Side-chain replacements in an antibody Fv against a DUF3846 protein

The target was a DUF3846 domain-containing protein from Bacteroidales.

Target sequence: MATLIKADGTQTVVHPQAGIGKKFTLKEMQTFVDGYVQYIYLESGKIAVVNEEGRIIGLKPNARASLVTGYNLVGDVLICDNGELD

Starting Fv, numbered sequentially along its heavy (H:) and light (L:) chains: VH: EVQLQQSGPGLVKPSQTLSLTCAISGDSISSRSTVWNWIRQSPSRGLEWLGRTYLYYEWQNDYAVSVKSRITINPDTSKNQFSLQLNSVTPEDTAVYYCARLEIILLSGGETKLKAVWGQGTMVTVSS VL: QAVVTQPASVSGSPGQSITISCTGTSSDVRYFGRVSWYQQHPGKAPKLIIYEVSNRSSGISYRFSGSKSGNTASLTISGLQAEDEANYYCSSSPTKMSFGGGTKVTVL

This is the structural model for those sequences.
């Protein structure tokens, strides 16, 4: 189970297209963050998936994702379990 | 057409600061989706990325771990140029230094196009 | 830190096809969707020829093509010509320019 935290402050629960308990594909993750992905390993054991080039391309700050993770994040952010990623 | 012109001394004494400048023509240093890099090349290490600067609200810097304690990259918007300063140099810092512009162009569907322009290179020798 | 490895040299005769490998030390799927290739002639700056595995930069001959399989990206030069003699570098991260060790191509 994963949470998509959008830069506009909304958040939704999302699942891998392959089903609950399966892994997100690279293409799915790139769609969520609108570009190439970077992993940020959180102290909770979860992973924040972010746009690797988000600041360079001018994505908006994500206040909610930044508060939740303790990092200064931009763009839409996918928070998921390590087992949900390849 | 974007062009990068490098300048700076080719000889630096050990323990001093290496200082180079990259002048930009055909583009603004403040352009969106653009990253301004320094790279060096030597026979022993090959191509080695040193760091970058880019504008996101305020100027951002990222530096390679290997030089992070000694490096500073500064944009100068009034002169449309950016600089490299590497402190406390040793002979191991002898290399050809390049500046490079990378532009990231977003395409539909999350795909990107990459454009790269490099400066001419500056040979810097660190020797007594 | 080097993430990818390349052979030190590759040679071929004019008109032949050659392939340069760029092999990752990690199975992370992110590495091989983003490989770039640079060509460098002696005394000149590197030039980007391929980005995102297989996309040719503007003005680059169709003789240059890129592909990947597993944790290996490949640059293929078909119709080898004397001007292709250069060093070729792969990079697994286009924006942080994480370079391989380079491959010298010799045209016999």
């Amino acid at each position: 189970m994963a949470t998509l935290i959008k830069a506009d402050g909304t958040q939704t629960v999302v699942h891998p297209q392959a089903g609950i308990g399966k892994k997100f594909t690279l293409k799915e993750m790139q769609t969520f963050v609108d570009g190439y992905v970077q992993y940020i390993y959180l102290e909770s054991g979860k992973i924040a998936v972010v746009n690797e080039e988000g600041r360079i391309i001018g994505l908006k700050p994500n206040a909610r994702a930044s508060l939740v993770t303790g990092y200064n994040l931009v763009g839409d952010v996918l928070i998921c379990d390590n087992g949900e990623l390849d | 057409e974007v062009q990068l012109q490098q300048s700076g001394p080719g000889l630096v004494k050990p323990s001093q600061t290496l200082s180079l400048t990259c002048a930009i023509s055909g583009d603004s240093i403040s352009s969106r989706s653009t990253v301004w890099n320094w790279i060096r090349q030597s026979p022993s290490r090959g191509l080695e990325w040193l760091g970058r600067t880019y504008l996101y609200y305020e100027w951002q810097n990222d530096y390679a771990v290997s030089v992070k304690s000694r490096i500073t990259i500064n944009p100068d918007t009034s002169k449309n140029q950016f600089s490299l300063q590497l402190n406390s140099v040793t002979p191991e810092d002898t290399a050809v230094y390049y500046c490079a512009r990378l532009e990231i162009i977003l395409l539909s569907g999350g795909e990107t196009k990459l454009k790269a322009v490099w400066g001419q290179g500056t040979m810097v020798t660190v020797s007594s | 830190q080097a993430v990818v490895t390349q052979p030190a040299s590759v040679s071929g005769s004019p008109g032949q096809s050659i392939t340069i490998s760029c092999t990752g030390t990690s199975s992370d799927v992110r590495y091989f969707g983003r490989v770039s290739w640079y060509q460098q002639h002696p005394g000149k700056a590197p030039k980007l020829i391929i980005y995102e595995v297989s996309n040719r930069s503007s003005g680059i001959s169709y003789r240059f093509s890129g592909s990947k399989s597993g944790n290996t990206a490949s640059l293929t030069i078909s119709g080898l010509q004397a001007e292709d003699e250069a060093n070729y570098y792969c990079s697994s991260s286009p924006t942080k320019m994480s370079f391989g060790g380079g491959t010298k191509v010799t045209v016999l």

All structures and binding effects described here came from prediction, not laboratory measurement.

Step 1. The starting Fv was the first baseline, or best design so far. L:p.Arg34Glu replaced a CDR-L1 arginine that lay against Tyr36 and formed salt bridges with Glu52 and Glu53 of the target (whose residues carry no prefix). The predicted verdict was much weaker binding. No reliable pose emerged, probably because the new carboxylate repelled those glutamates.

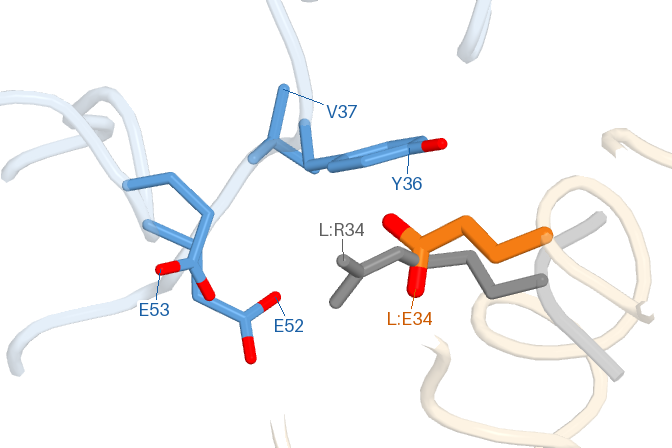
L:p.Arg34Glu with Tyr36, Val37, Glu52 and Glu53, showing the old side chain in gray, the new in orange and target residues in blue. Dashes in these pictures mark polar contacts in a single prediction; only those that persist from model to model count as bonds in the text.

Step 2. H:p.Tyr57Asn removed a CDR-H2 ring that rested on Pro61. Compared with the baseline, the variant showed a large loss of predicted affinity. Asparagine made no lasting contact, suggesting that the proline needed a broad, nonpolar partner.

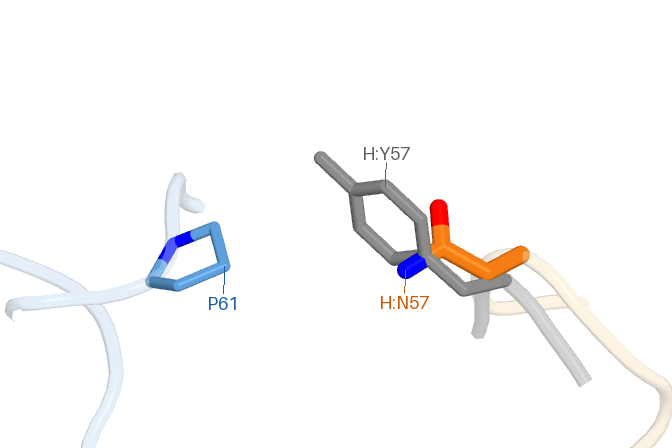
H:p.Tyr57Asn with the target's Pro61.

Step 3. L:p.Arg30Tyr changed a CDR-L1 residue that contacted Val37 and Tyr39. By the model's reckoning, this was a weaker binder than the baseline. Tyrosine met Leu26 and Val37 and hydrogen-bonded to the Val37 backbone, but left Tyr39, which the longer, flexible arginine may have reached more easily.

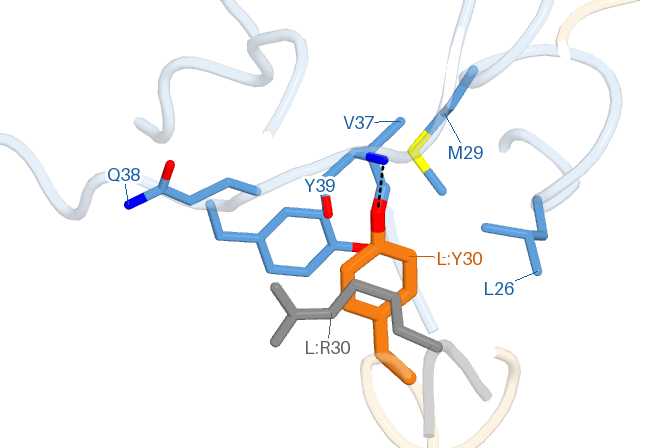
L:p.Arg30Tyr with Leu26, Val37 and Tyr39.

Step 4. H:p.Thr34Asp altered a CDR-H1 threonine that only grazed Ile56. Predicted binding worsened. Aspartate found no stable partner and, elsewhere, L:Arg30 lost Val37; these small changes did not clearly explain the result.

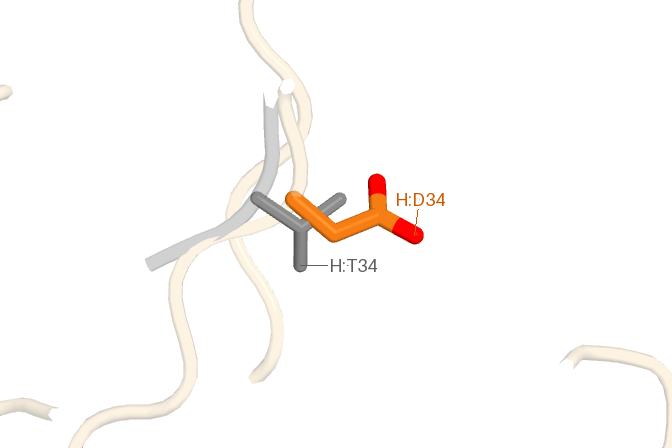
H:p.Thr34Asp, with no target residue near enough to draw.

Step 5. H:p.Ile104Lys put a charge in CDR-H3 where isoleucine had packed against Glu53, Ile56 and Ile57. Relative to the baseline, computed affinity fell. Lysine gained a salt bridge to Glu53 but lost Ile56, so hydrophobic packing apparently mattered more here than an ion pair.

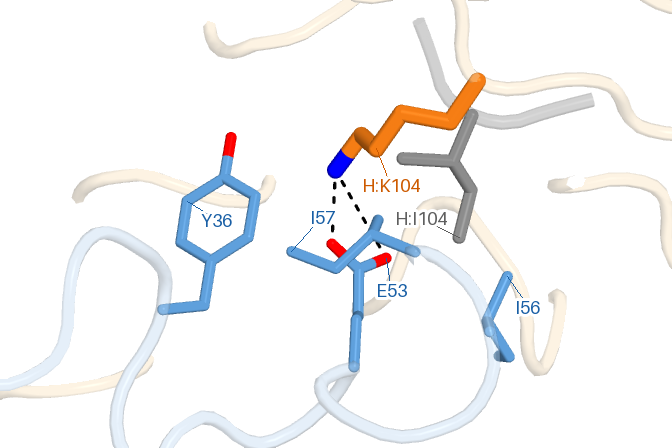
H:p.Ile104Lys with Glu53, Ile56 and Ile57.

Step 6. H:p.Leu55Tyr in CDR-H2 was combined with L:p.Gly33Tyr in CDR-L1. The leucine had no persistent contact, and the glycine merely brushed Tyr36. The model judged this a stronger binder, and it became the baseline. H:Tyr55 scarcely reached Arg55, whereas L:Tyr33 packed against Leu26 and Tyr36 and hydrogen-bonded to the Val37 backbone. Elsewhere, H:Arg52 paired with Glu53, H:Gly109 bonded to Thr31, and L:Arg30 traded Val37 for a hydrogen bond to Tyr41. Filling space beside Tyr36 plausibly helped, although neither replacement was tested alone.

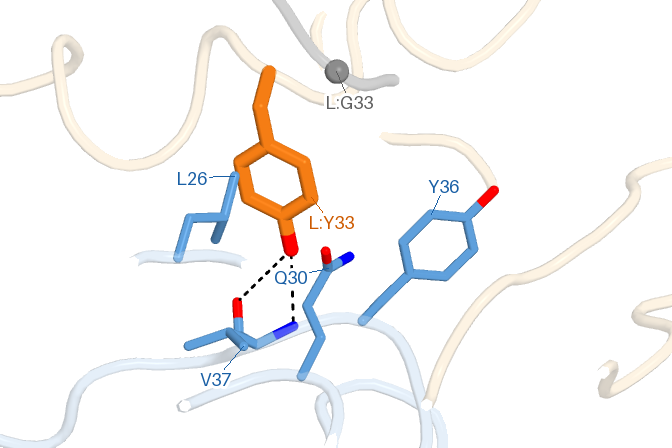
L:p.Gly33Tyr with Leu26, Tyr36 and Val37.

Step 7. H:p.Leu106Arg replaced a CDR-H3 leucine lying against Asp34 and Ile57. Predicted binding improved, and the replacement was carried forward. Arginine kept the Ile57 contact and formed a salt bridge with Asp34, its long aliphatic stem and charged tip seemingly suiting both neighbours. Around Tyr36, H:Leu114 and L:Thr95 came into contact as L:Pro94 withdrew.

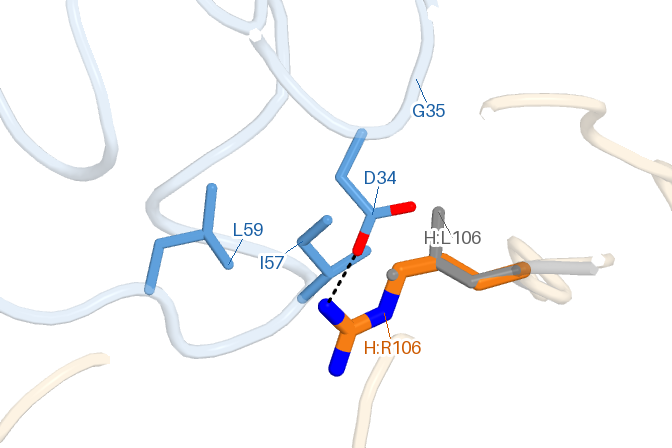
H:p.Leu106Arg with Asp34 and Ile57.

Step 8. H:p.Gly109Arg added a side chain to a CDR-H3 glycine whose backbone hydrogen-bonded to Thr31. Against the baseline, modelled affinity was essentially unchanged, and glycine stayed. Arginine bonded to the Thr31 and Phe32 backbones, touched Asp34 and paired with Asp76. The cost of ordering and desolvating it may have cancelled these gains.

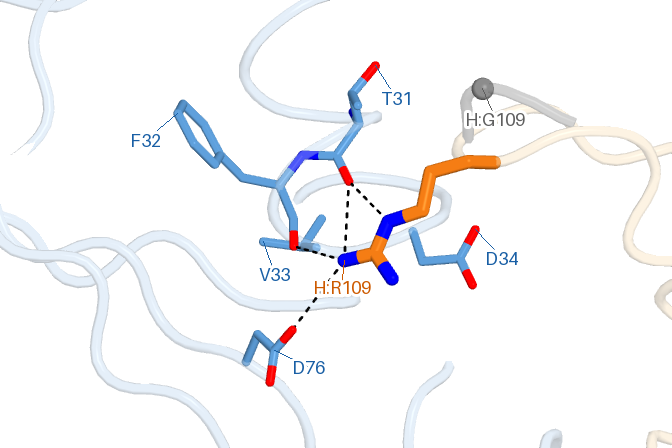
H:p.Gly109Arg with Thr31, Phe32, Asp34 and Asp76.

Step 9. H:p.Arg52Gln neutralized the CDR-H2 arginine paired with Glu53. The variant was predicted to be a far weaker binder than the baseline. Glutamine held no consistent contact, while L:Tyr31 lost Gln38 and L:Thr95 lost Tyr36. The salt bridge probably anchored the surrounding interface.

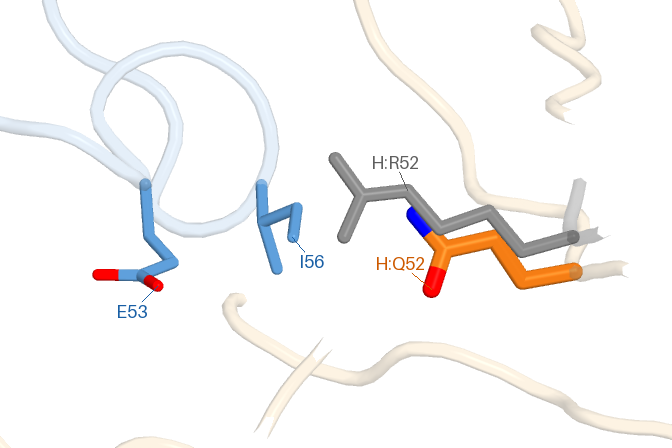
H:p.Arg52Gln with Glu53 and Ile56.

Step 10. H:p.Val35Ala shortened a CDR-H1 valine that sat against Ile56. The computed verdict was improved binding, so alanine entered the baseline. It made only marginal contact with Ile56. Relief of crowding was possible, but the contacts did not explain the gain.

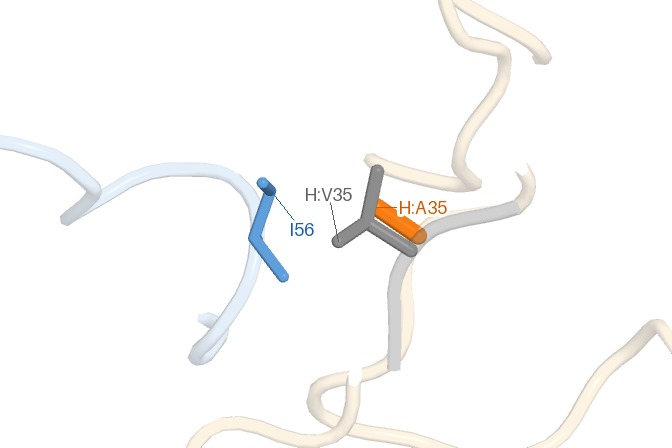
H:p.Val35Ala with Ile56.

Step 11. H:p.Tyr55Phe removed the hydroxyl from the CDR-H2 ring at the fringe of Arg55. Predicted affinity was about level with the baseline, which kept its tyrosine. Phenylalanine was equally peripheral, suggesting that the hydroxyl contributed little.

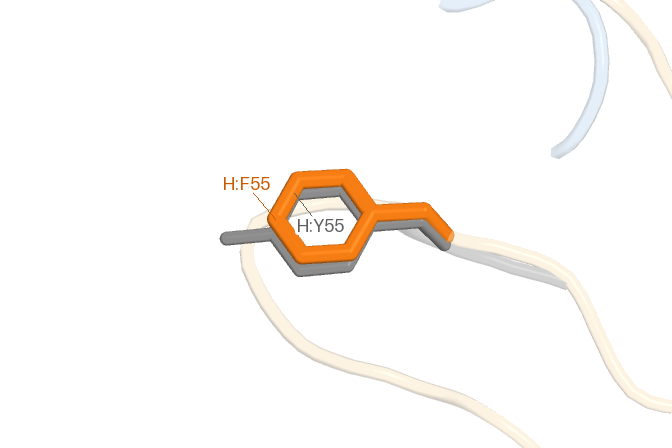
H:p.Tyr55Phe, with no target residue within drawing range.

Step 12. H:p.Leu114Val trimmed a CDR-H3 side chain that leaned on Tyr36. By the model's estimate, the variant bound about as well as the baseline, and it was not adopted. Valine hardly reached Tyr36, but new contacts may have compensated: H:Ala35 with Ile56, L:Tyr33 with Val37, and a hydrogen bond from L:Thr95 to Glu52.

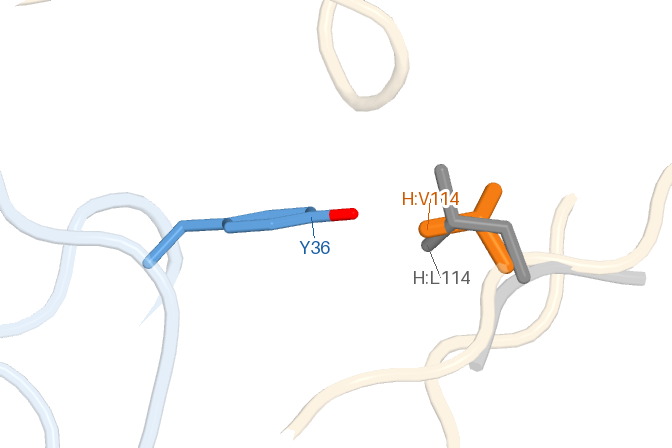
H:p.Leu114Val with Tyr36.

Step 13. H:p.Gly110Leu enlarged a CDR-H3 glycine that skimmed Gln30, Thr31, Asp34 and Gly35. Predicted binding worsened sharply. Leucine packed against Thr31, but H:Gly109 lost its backbone bonds to Lys27 and Thr31, and H:Arg52 lost Glu53. Despite new light-chain contacts, including L:Arg34 with Glu53, the added bulk appeared to unseat the loop.

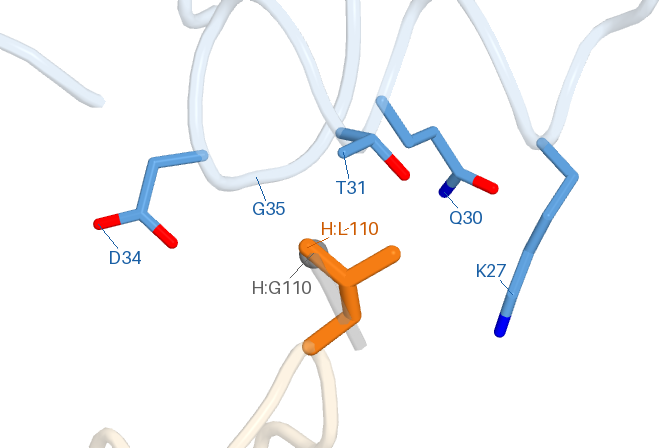
H:p.Gly110Leu with Lys27, Gln30, Thr31, Asp34 and Gly35.

Step 14. H:p.Arg106Asp was made together with L:p.Tyr31Arg. The arginine had engaged Asp34 and Ile57, while the CDR-L1 tyrosine had packed against Tyr39 and bonded to its backbone. Compared with the baseline, the pair lost predicted affinity. H:Asp106 placed a like charge beside Asp34, and L:Arg31 kept the packing without the hydrogen bond. Repulsion would agree with step 7, but either replacement could have contributed.

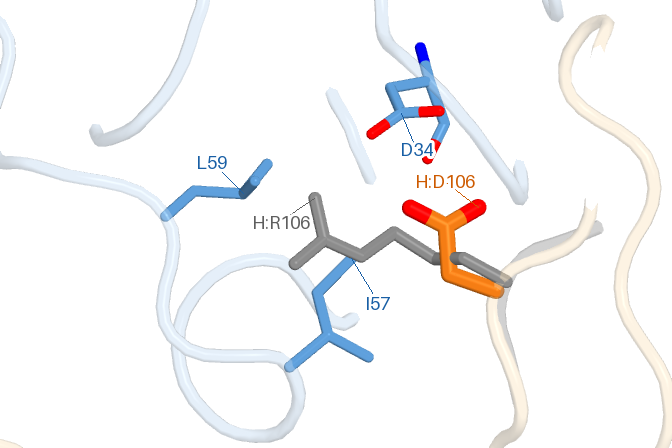
H:p.Arg106Asp with Asp34 and Ile57.

Step 15. H:p.Ser33Tyr accompanied L:p.Arg34His. The CDR-H1 serine had touched Ile57 and shared a backbone-to-backbone hydrogen bond with Ile56; the arginine had contacted Tyr36 and paired with Glu52. The model rated this a much weaker binder than the baseline. H:Tyr33 retained only Ile57, while L:His34 kept Tyr36 and bonded to the Val37 backbone but lacked the salt bridge. Losing the charge echoed step 1, although the two effects could not be separated.

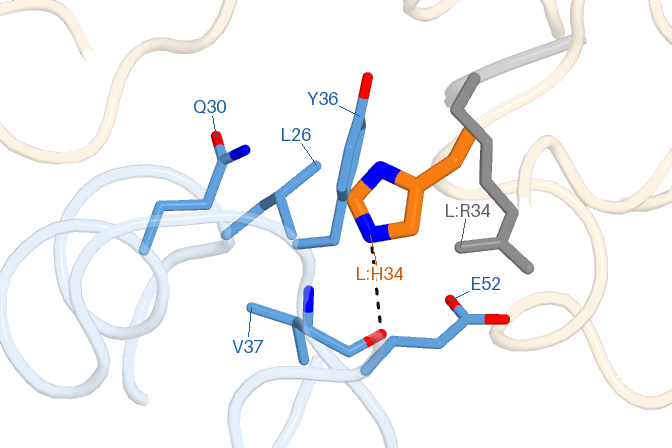
L:p.Arg34His with Tyr36, Val37 and Glu52.

Step 16. L:p.Tyr33Phe removed the hydroxyl from the CDR-L1 residue that contacted Leu26, Tyr36 and the Val37 backbone. Modelled binding worsened. Phenylalanine kept only Leu26, and hydrogen bonds from L:Arg30, L:Tyr31 and L:Glu52 also disappeared. The hydroxyl's bond to Val37 probably positioned both the ring and its neighbours.

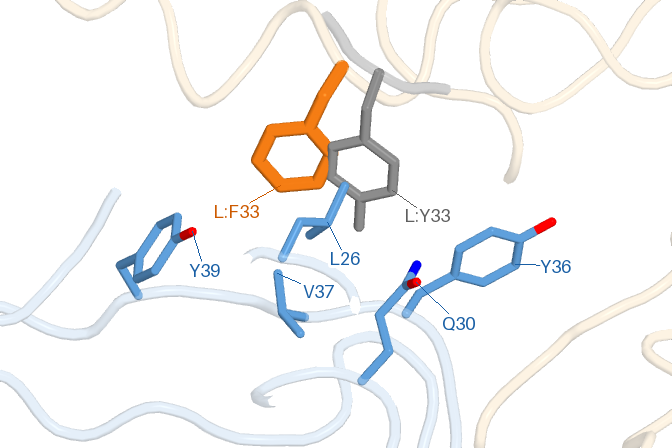
L:p.Tyr33Phe with Leu26, Tyr36 and Val37.

Step 17. H:p.Tyr56Asp replaced a CDR-H2 tyrosine that nestled among Arg55, Gly58, Leu59 and Val74 and bonded to the Leu59 backbone. Predicted affinity fell far below the baseline. Aspartate touched only Arg55, without a salt bridge, and H:Tyr57 lost Pro61. A short, charged side chain presumably could not fill this partly hydrophobic site.

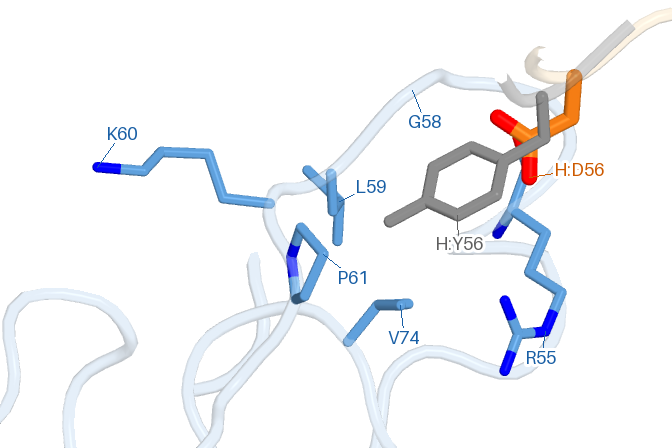
H:p.Tyr56Asp with Arg55, Gly58, Leu59, Pro61 and Val74.

Step 18. H:p.Tyr54Phe was paired with L:p.Arg30Ser. The CDR-H2 tyrosine had lain against Arg55 and Ile56; the arginine now packed on Tyr39 and Leu85 and hydrogen-bonded to Tyr41, Asn82 and the Asp86 backbone. By the model's reckoning, the variant bound more weakly than the baseline. H:Phe54 preserved its packing, whereas L:Ser30 kept only Tyr39. The lost arginine network was the likelier cause, though it was not isolated.

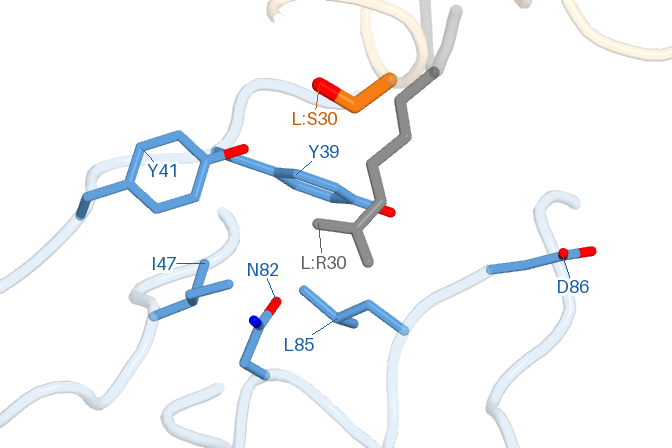
L:p.Arg30Ser with Tyr39, Tyr41, Asn82, Leu85 and Asp86.

The best design overall was the baseline from step 10, carrying H:p.Val35Ala, H:p.Leu55Tyr, H:p.Leu106Arg and L:p.Gly33Tyr. It had a confidently modelled interface and was predicted to bind far better than the starting Fv.

Final sequence: VH: EVQLQQSGPGLVKPSQTLSLTCAISGDSISSRSTAWNWIRQSPSRGLEWLGRTYYYYEWQNDYAVSVKSRITINPDTSKNQFSLQLNSVTPEDTAVYYCARLEIIRLSGGETKLKAVWGQGTMVTVSS VL: QAVVTQPASVSGSPGQSITISCTGTSSDVRYFYRVSWYQQHPGKAPKLIIYEVSNRSSGISYRFSGSKSGNTASLTISGLQAEDEANYYCSSSPTKMSFGGGTKVTVL

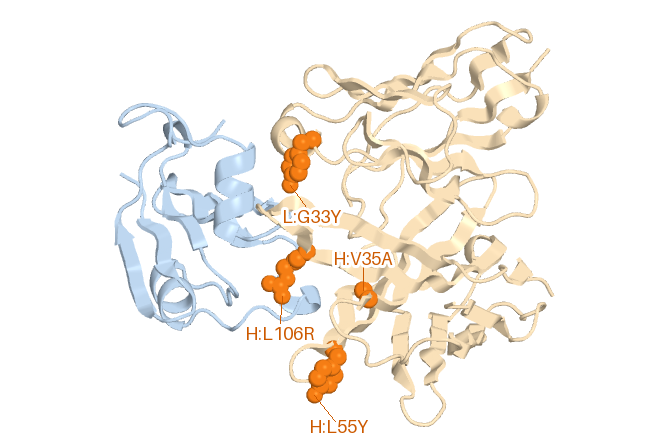
The final complex, with the target in pale blue, the binder in pale orange and side chains that differ from the start as orange spheres.

For this target, the predictions favored arginines facing the acidic residues: H:Arg52 at Glu53, H:Arg106 at Asp34 and L:Arg34 at Glu52. The surface from Arg55 to Pro61 called for aromatic or hydrophobic cover from H:Tyr54, H:Tyr56, H:Tyr57 and H:Ile104, with a small alanine at H:35. Along Tyr36 to Tyr41, the preferred side chains both packed and hydrogen-bonded, notably L:Tyr33 with its hydroxyl and the long L:Arg30. Positions H:55, H:109 and H:114 tolerated the alternatives tried, without benefit. The predictions argued against placing carboxylates beside the target's acids, exchanging hydrophobic packing for short polar or charged groups, and adding bulk at H:Gly110.